Q: The target is a Micrococcaceae acylphosphatase: MSAEHHTHDTGGQQTDAAVTAAEAMAHGMVQGVGFRYRTRERAEALGVEGSAVNLPDGSVCVTVQGSADAVAALIDWLRSPRTPGRVERLDVRQIEVRGDRGGFEVG

The starting binder is a nanobody, numbered sequentially: EVQLVESGGGQVETGGSLRLSCQASGSTFARYVMAWFRQRPGKEREFVATIGGTKYKKTYGSSVKGRFTISRDNAKSTVYLQMNSLKPEDTAVYYCYAFNRDDESWGQGTQVTVSS

The predicted pose of the binder on its target:
């Protein structure tokens, strides 16, 4: 472990460029209650890209990509009681970062 | 719970500029992410800009990028939206939005009208 690996001017760039991506599968009363649209608004305000898509089984597939702090903040909100409807279970897994997400879509 | 008051809206000609302000009341303004959304006539509310509390990370909606600038003054508990090169399609009610882990709030909005 060497200090010169950590002490260089990476700080001249805000190192919030550490990008992660996750899938959060929301189960419960999550369709037809404004959940996808509020998720988009929150994601946009956090600077997170991705999507929120209704699935035929009644769940919503939320994909999120951004800084680790922003992605974690969005997932924390999805687990909170402040979402529309009622999220009964949120299954989260890490996914690959993509260079072509381009904003936050609702489907 | 934070309370938000927008100001600075009004009428302006195409190509003009306006600066919106949103003043927050409550403690710990620096803990909030601040954002602007707008609702154009007959449209759903759409994202305009966001600025983080501690690193001032900024993100813009594609339709306003390069023309609008978000900034904040934590000492005055205020977020700003500088709007330049305004177009008729920028006509909307502009809403301030604030949140942190425990709290979120919307302002009542301020009207911006851009005439030809």
């Amino acid at each position: 472990m060497s200090a010169e690996h950590h002490t260089h001017d990476t700080g001249g760039q805000q190192t919030d460029a550490a990008v992660t991506a996750a899938e959060a599968m929301a189960h419960g009363m999550v369709q037809g209650v404004g959940f996808r649209y509020r998720t988009r608004e929150r994601a946009e305000a956090l600077g997170v890209e991705g999507s929120a898509v209704n699935l035929p089984d009644g769940s919503v597939c939320v994909t999120v990509q951004g800084s680790a702090d922003a992605v974690a903040a969005l997932i924390d909100w999805l687990r909170s009681p402040r979402t529309p409807g009622r999220v009964e279970r949120l299954d989260v897994r890490q996914i690959e970062v993509r260079g072509d997400r381009g904003g936050f879509e609702v489907g | 719970e934070v309370q938000l008051v927008e100001s600075g809206g009004g009428q302006v000609e195409t190509g003009g500029s306006l600066r919106l302000s949103c003043q927050a009341s409550g403690s710990t303004f620096a803990r909030y992410v601040m954002a602007w959304f707008r609702q154009r006539p007959g449209k759903e509310r759409e994202f305009v800009a966001t600025i983080g509390g501690t690193k001032y990370k900024k993100t813009y909606g594609s339709s306003v990028k390069g023309r609008f600038t978000i900034s904040r003054d934590n000492a005055k508990s205020t977020v700003y939206l500088q709007m330049n090169s305004l177009k008729p399609e920028d006509t909307a009610v502009y809403y301030c939005y604030a949140f942190n882990r425990d709290d979120e709030s919307w302002g009542q909005g301020t009207q911006v009208t851009v005439s030809s």

Where do they meet?

A: Mainly along the target helix bearing Arg38, Glu41, Arg42 and Ala45. The binder's framework meets Glu41, while its CDR3 loop engages both arginines and reaches target Asp76 and Arg82. All structures and outcomes here are computed, not measured.

Q: The first design changes binder Lys57 to Thr, Phe99 to Val and Arg101 to Gly. Lys57 grazes target Asp16, Phe99 rests against target Arg42, Ala45 and Leu46, and Arg101 bonds to target Asp76 and Arg82. Is binding weaker?

A: Yes, it is predicted to be weaker, so the start remains the incumbent. The pose shifts, Val99 lacks the Ala45 contact, and Gly101 cannot salt-bridge Asp76. Those losses may outweigh new contacts elsewhere in CDR3.

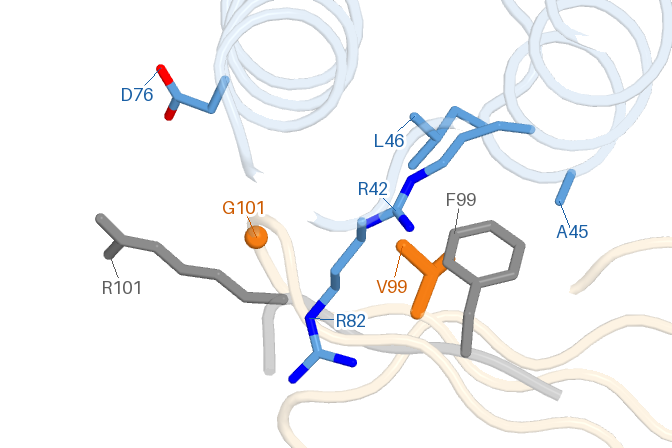
Phe99 to Val and Arg101 to Gly, old side chains gray and new orange, with target Arg42, Ala45, Leu46, Asp76 and Arg82 in blue. Here and below, any dashes link polar atoms that lie close in one sampled model; only those that persist from model to model count as bonds in the text.

Q: Binder Val33 brushes target Ala45, while Lys55 has no lasting contact. True or false: Val33 to Asn, Lys55 to Gly and Arg101 to Gly would outperform the incumbent.

A: False, the design is predicted to fall far short, with no reliable placement. Two new glycines may loosen the loops, but no contacts are available to explain it.

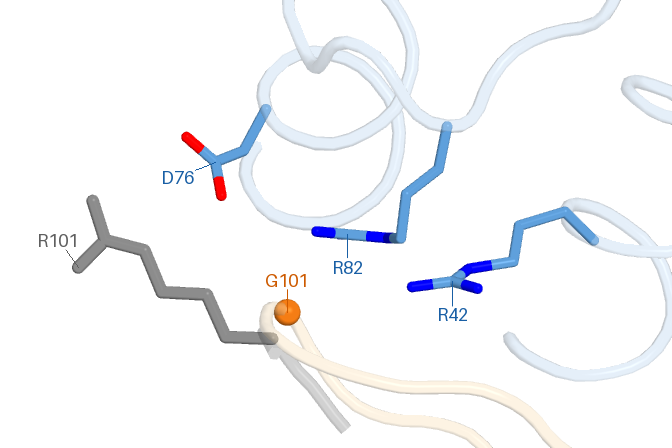
Arg101 to Gly, overlaid on the earlier pose near target Arg42, Asp76 and Arg82.

Q: Is binding impaired by pairing Val33 to Asn with Phe99 to Val, both beside target Ala45?

A: No, predicted binding is enhanced, and this becomes the incumbent. Asn33 hydrogen-bonds to the Ala45 backbone and touches target Leu46, Val99 keeps all of phenylalanine's partners, and binder Ala35 now meets Ala45. An amide donor and reduced bulk plausibly seat the helix more closely. Both substitutions also appear in the losing designs, so context matters.

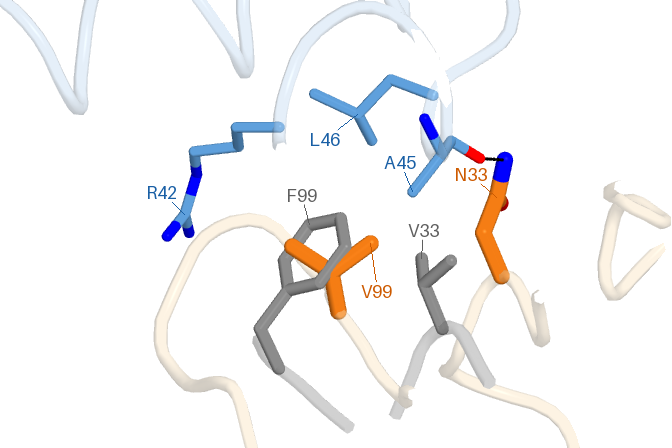
Phe99 to Val and Val33 to Asn, with target Arg42, Ala45 and Leu46.

Q: Binder Ala35 now touches target Ala45, and Glu104 pairs with target Arg42. With Ala35 to Glu and Glu104 to Tyr, is binding stronger or weaker?

A: Much weaker in the prediction, with no credible pose. Glutamate may crowd a small nonpolar contact, and tyrosine removes the charge that suits Arg42.

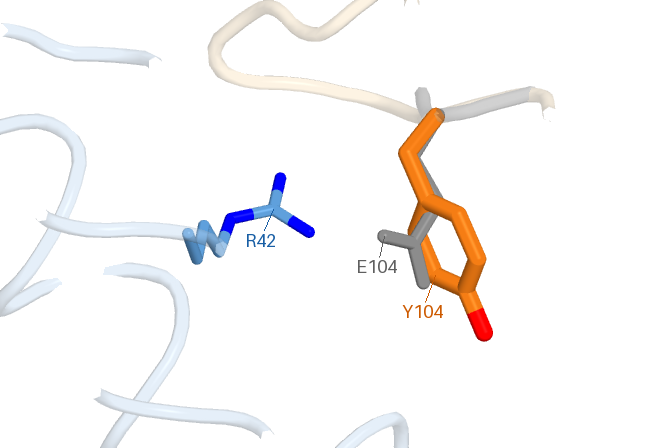
Glu104 to Tyr, overlaid on the earlier pose beside target Arg42.

Q: Binder Arg101 contacts target Ala72, Ala73 and Asp76, Asp102 skims target Arg82, and Glu104 still pairs with Arg42. Would Arg101 to Lys, Asp102 to Leu and Glu104 to Asp be an upgrade?

A: Yes, a predicted upgrade, and all three carry forward. Leu102 nestles against target Trp77, Ser80 and Arg82, its backbone hydrogen-bonding to Arg42 and Arg82. Lys101's backbone also bonds to Arg42, Asp104 salt-bridges target Arg38 and Arg42, and binder Asp103 pairs with Arg82. Nonpolar packing and these bonds probably outweigh the lost Asp76 bridge, though no substitution is isolated.

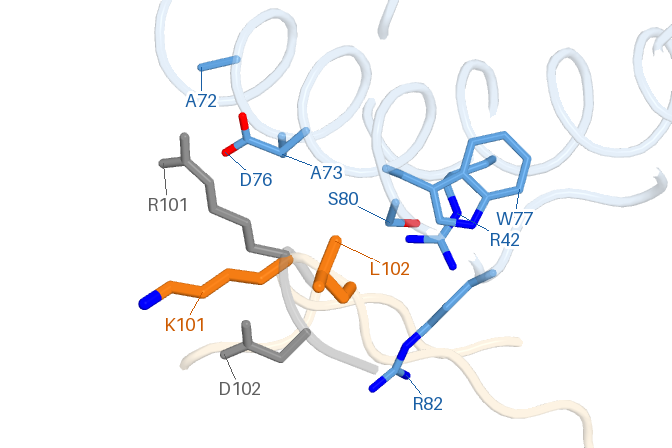
Asp102 to Leu and Arg101 to Lys, with target Arg42, Asp76, Trp77, Ser80 and Arg82.

Q: Binder Thr50 and Tyr97 touch target Ala45, Thr50 also bonding to its backbone, and Lys101 holds Arg42. Do Thr50 to Leu, Tyr97 to Gln and Lys101 to Trp weaken binding?

A: Yes, greatly, as modelled. The binder sits differently, with Trp101 against target Glu49, Thr63 and their neighbours, and positions 50 and 97 disengaged. Losing the hold on Ala45 may let it settle on a poorer surface.

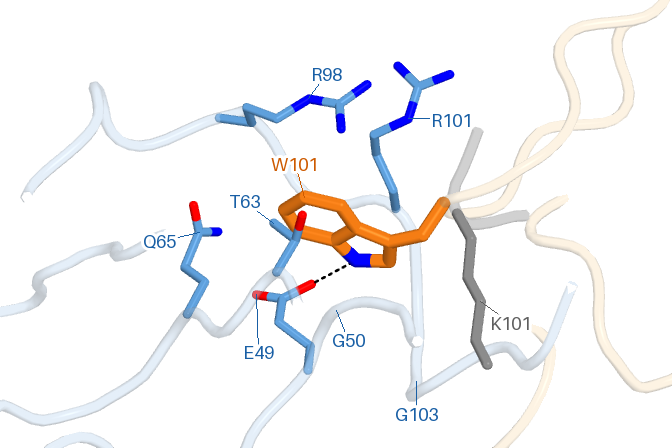
Lys101 to Trp near target Glu49, Thr63 and Gln65, with the old binder overlaid on the new pose.

Q: Binder Met34 and Tyr56 make no stable contact, while Asp103 salt-bridges target Arg82. True or false: Met34 to Val, Tyr56 to Asn and Asp103 to Leu would beat the incumbent.

A: False, they tie in the prediction, and the incumbent stays. Leu103 only grazes Arg42 and Arg82, suggesting that the bridge adds little.

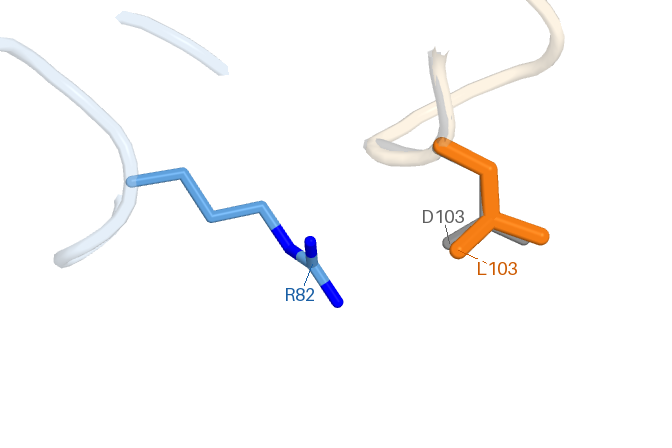
Asp103 to Leu beside target Arg82.

Q: Is binding impaired when Asp103 to Leu comes with Arg31 to Leu and Lys57 to Ser, two binder positions without steady partners?

A: No, predicted binding is preserved, and the incumbent stands. The pose shifts and Leu102 loses some packing, perhaps offset by a backbone bond from binder Asn100 to target Arg42.

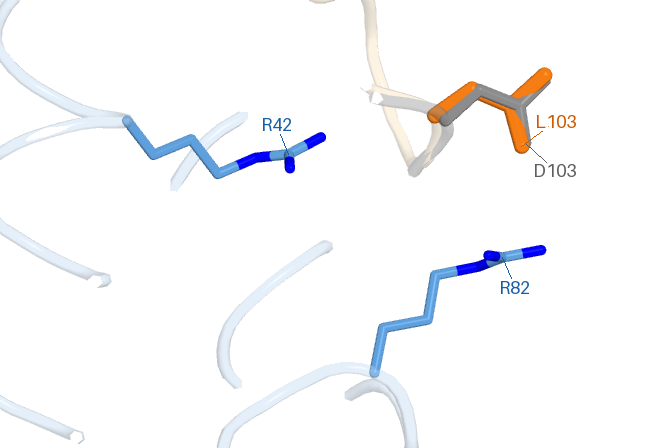
Asp103 to Leu with target Arg42 and Arg82.

Q: Binder Asn33 and Thr50 both hydrogen-bond to the backbone of target Ala45. Asn33 to Gln with Thr50 to Phe: stronger or weaker?

A: Far weaker, by prediction, and no dependable pose emerges. Glutamine may overreach, while phenylalanine adds bulk and lacks the bonding hydroxyl.

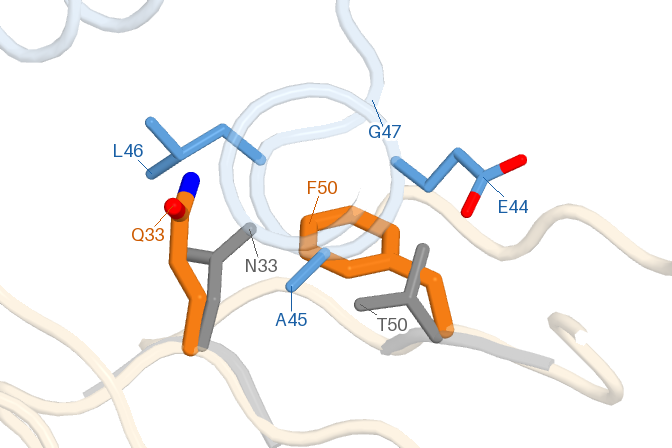
Thr50 to Phe and Asn33 to Gln, overlaid on the earlier pose along target Glu44 to Gly47.

Q: Suppose Tyr56 to Gly, Lys101 to Gly and Asp103 to Trp go in. Tyr56 has no steady partner, and the others bond to target Arg42 and Arg82, respectively. An upgrade?

A: More of a wash, as computed, so none is kept. Gly101 retains the Arg42 bond, which needs only backbone. Trp103 leans on Arg82 as Leu102 loses that packing, possibly an even trade.

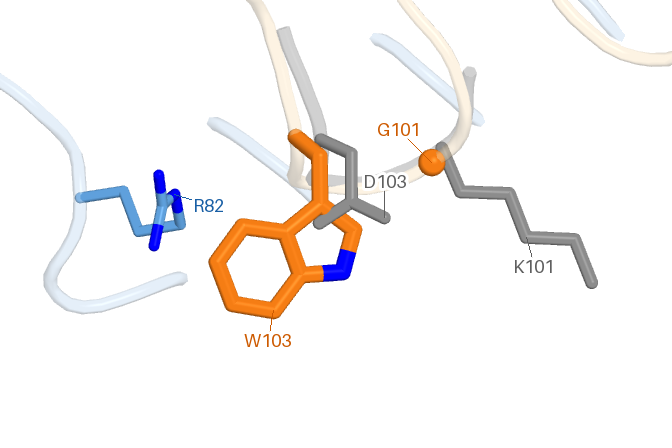
Asp103 to Trp and Lys101 to Gly, with target Arg82.

Q: Do Thr50 to Lys and Asp103 to Ser, replacing partners of target Ala45 and Arg82, make a weaker binder?

A: Yes, a far weaker one is predicted. Ser103 gains a backbone bond to Arg42 and Lys50 still touches Ala45, but neither Lys50 nor Asn33 bonds to the Ala45 backbone. Since position 103 tolerates other substitutions, that loss is a plausible cause, though unproven.

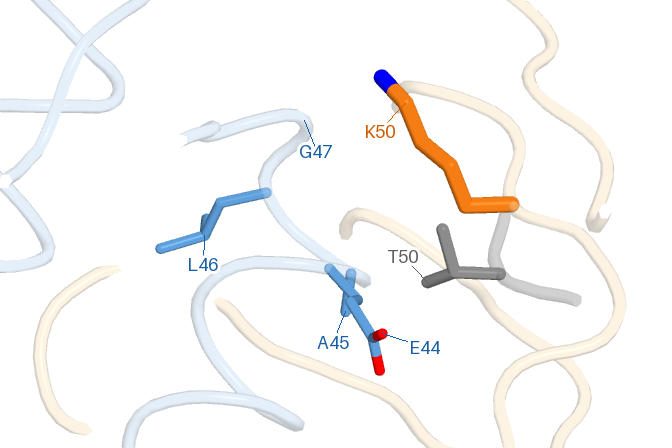
Thr50 to Lys along target Glu44 to Gly47.

Q: Binder Ala35, Tyr97 and Val99 all press on target Ala45. True or false: Ala35 to Leu, Tyr97 to Arg and Val99 to Gln would outperform the incumbent.

A: False, the design is expected to underperform badly, and it finds no convincing placement. Added bulk and polarity probably suit alanine's small methyl group poorly.

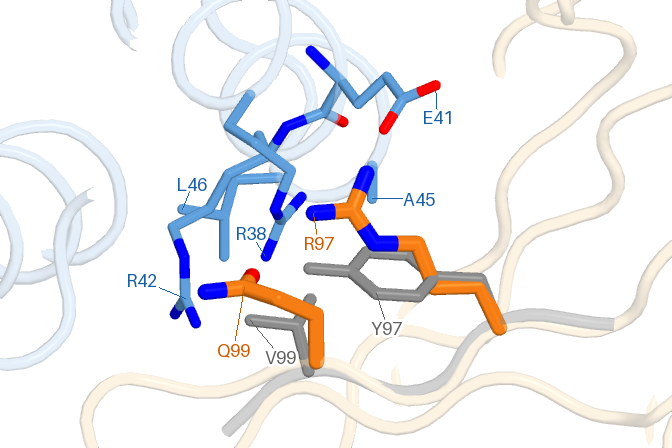
Val99 to Gln and Tyr97 to Arg, overlaid on the earlier pose near target Arg38, Glu41, Arg42 and Ala45.

Q: Binder Ala35 touches target Ala45, and Leu102 lies against target Trp77, Ser80 and Arg82. Is binding impaired by Ala35 to Gly and Leu102 to Glu?

A: Yes, severely, in the model. Gly35 loses contact, Glu102 merely skims Arg82, and Lys101 trades Arg42 for target Asp76. Removing nonpolar packing at two places likely costs more than that salt bridge returns.

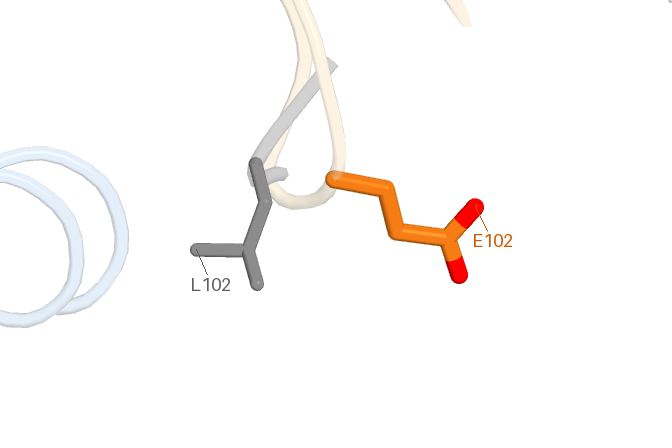
Leu102 to Glu, with the old binder overlaid on the new pose.

Q: Binder Asn33 bonds to target Ala45, Val99 rests on the helix, and Lys101 bonds to Arg42. Asn33 to Phe, Val99 to Phe and Lys101 to Arg: stronger or weaker?

A: Predicted binding is much weaker. Arg101 regains Asp76, but Phe33 has no stable partner, Ala35 leaves Ala45, and Leu102 loses Trp77 and its Arg42 bond. Two rings may keep the helix from seating closely.

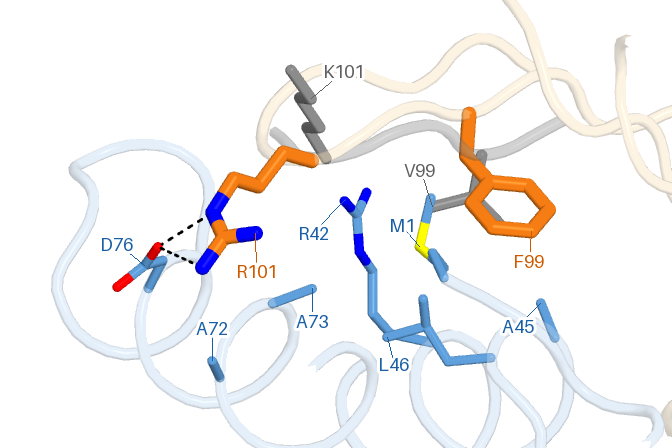
Lys101 to Arg and Val99 to Phe, with target Arg42, Ala45, Leu46 and Asp76.

Q: Would just Tyr56 to Asn and Asp103 to Leu be an upgrade, changing one noncontacting residue and a partner of target Arg82?

A: No, the prediction is about level, and the incumbent remains. Leu103 again only brushes the arginines, and Leu102 loses Ser80. The bridge at 103 again looks dispensable.

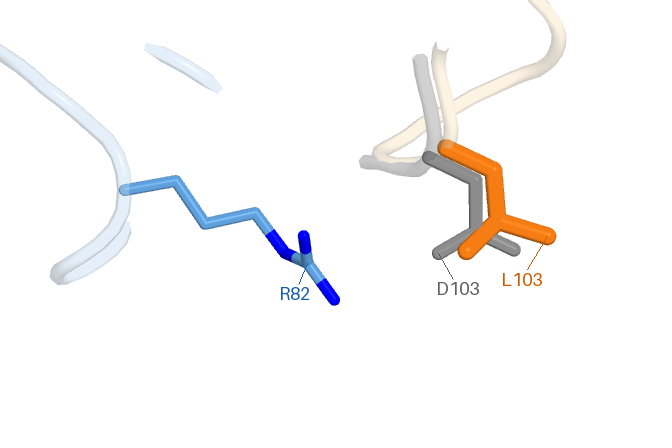
Asp103 to Leu near target Arg82.

Q: Binder Val99 sits on the helix, Leu102 reaches target Trp77, and Asp104 pairs with target Arg38 and Arg42. Do Val99 to Ile, Leu102 to Val and Asp104 to Gly weaken binding?

A: Yes, by a large predicted margin. Ile99 keeps the same partners, but the shorter Val102 retains only Ser80, and Gly104 loses both salt bridges. Either loss could explain the drop.

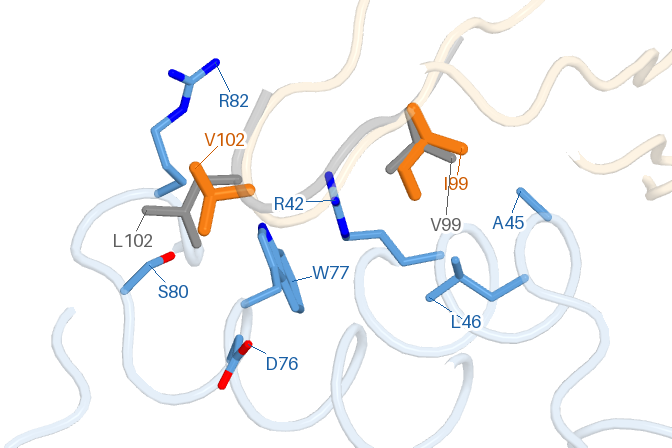
Leu102 to Val and Val99 to Ile, with target Arg42, Ala45, Trp77, Ser80 and Arg82.

Q: Binder Tyr97 and Val99 flank target Ala45, and Asp104 holds those same arginines. True or false: Tyr97 to Ala, Val99 to Trp and Asp104 to Trp would beat the incumbent.

A: False, computed binding is far poorer, without a trustworthy pose. The tryptophans may crowd the helix, while tyrosine's packing and aspartate's charge are removed.

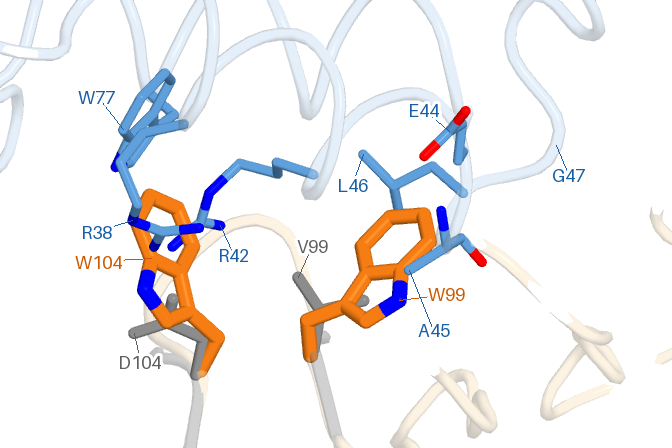
Val99 to Trp and Asp104 to Trp, overlaid on the earlier pose near target Arg38, Arg42, Ala45 and Trp77.

Q: Which design is best overall?

A: The one carrying Val33 to Asn, Phe99 to Val, Arg101 to Lys, Asp102 to Leu and Glu104 to Asp. Its interface is confidently modelled, and it is predicted to bind far better than the start: EVQLVESGGGQVETGGSLRLSCQASGSTFARYNMAWFRQRPGKEREFVATIGGTKYKKTYGSSVKGRFTISRDNAKSTVYLQMNSLKPEDTAVYYCYAVNKLDDSWGQGTQVTVSS

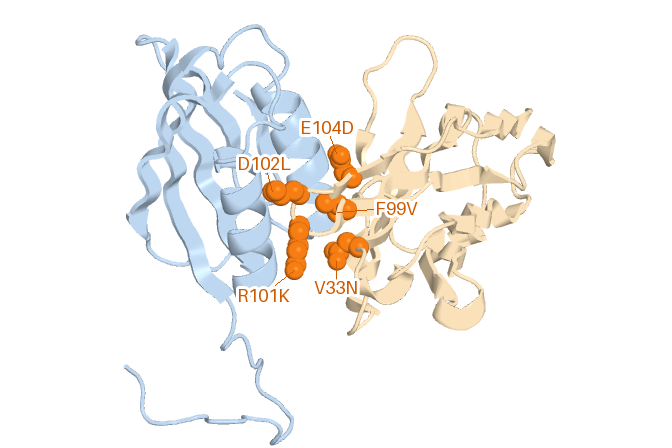
The final complex, target pale blue and binder pale orange, with side chains that differ from the start as orange spheres.

Q: What does this target want from a binder?

A: The predictions favor a close fit around target Ala45. That means short hydrogen-bond donors, binder Asn33 and Thr50, for its backbone, and compact nonpolar Ala35 and Val99 packing alongside Tyr97. Framework Phe37, Arg45 and Trp106 meet target Glu41, and Phe47 meets target Glu44, though no design tests these four.

In CDR3, they favor leucine at 102, reaching target Trp77, and an acidic residue at 104, facing target Arg38 and Arg42. Binder position 101 can work through its backbone alone, and 103 accepts leucine or tryptophan. Substitutions at 31, 34, 56 and 57 bring no predicted gain.

The predictions argue against adding bulk or charge around target Ala45, trimming binder Ala35, shortening or charging Leu102, and removing the acid at 104. Because every design combines substitutions, these preferences are inferred from the overall pattern.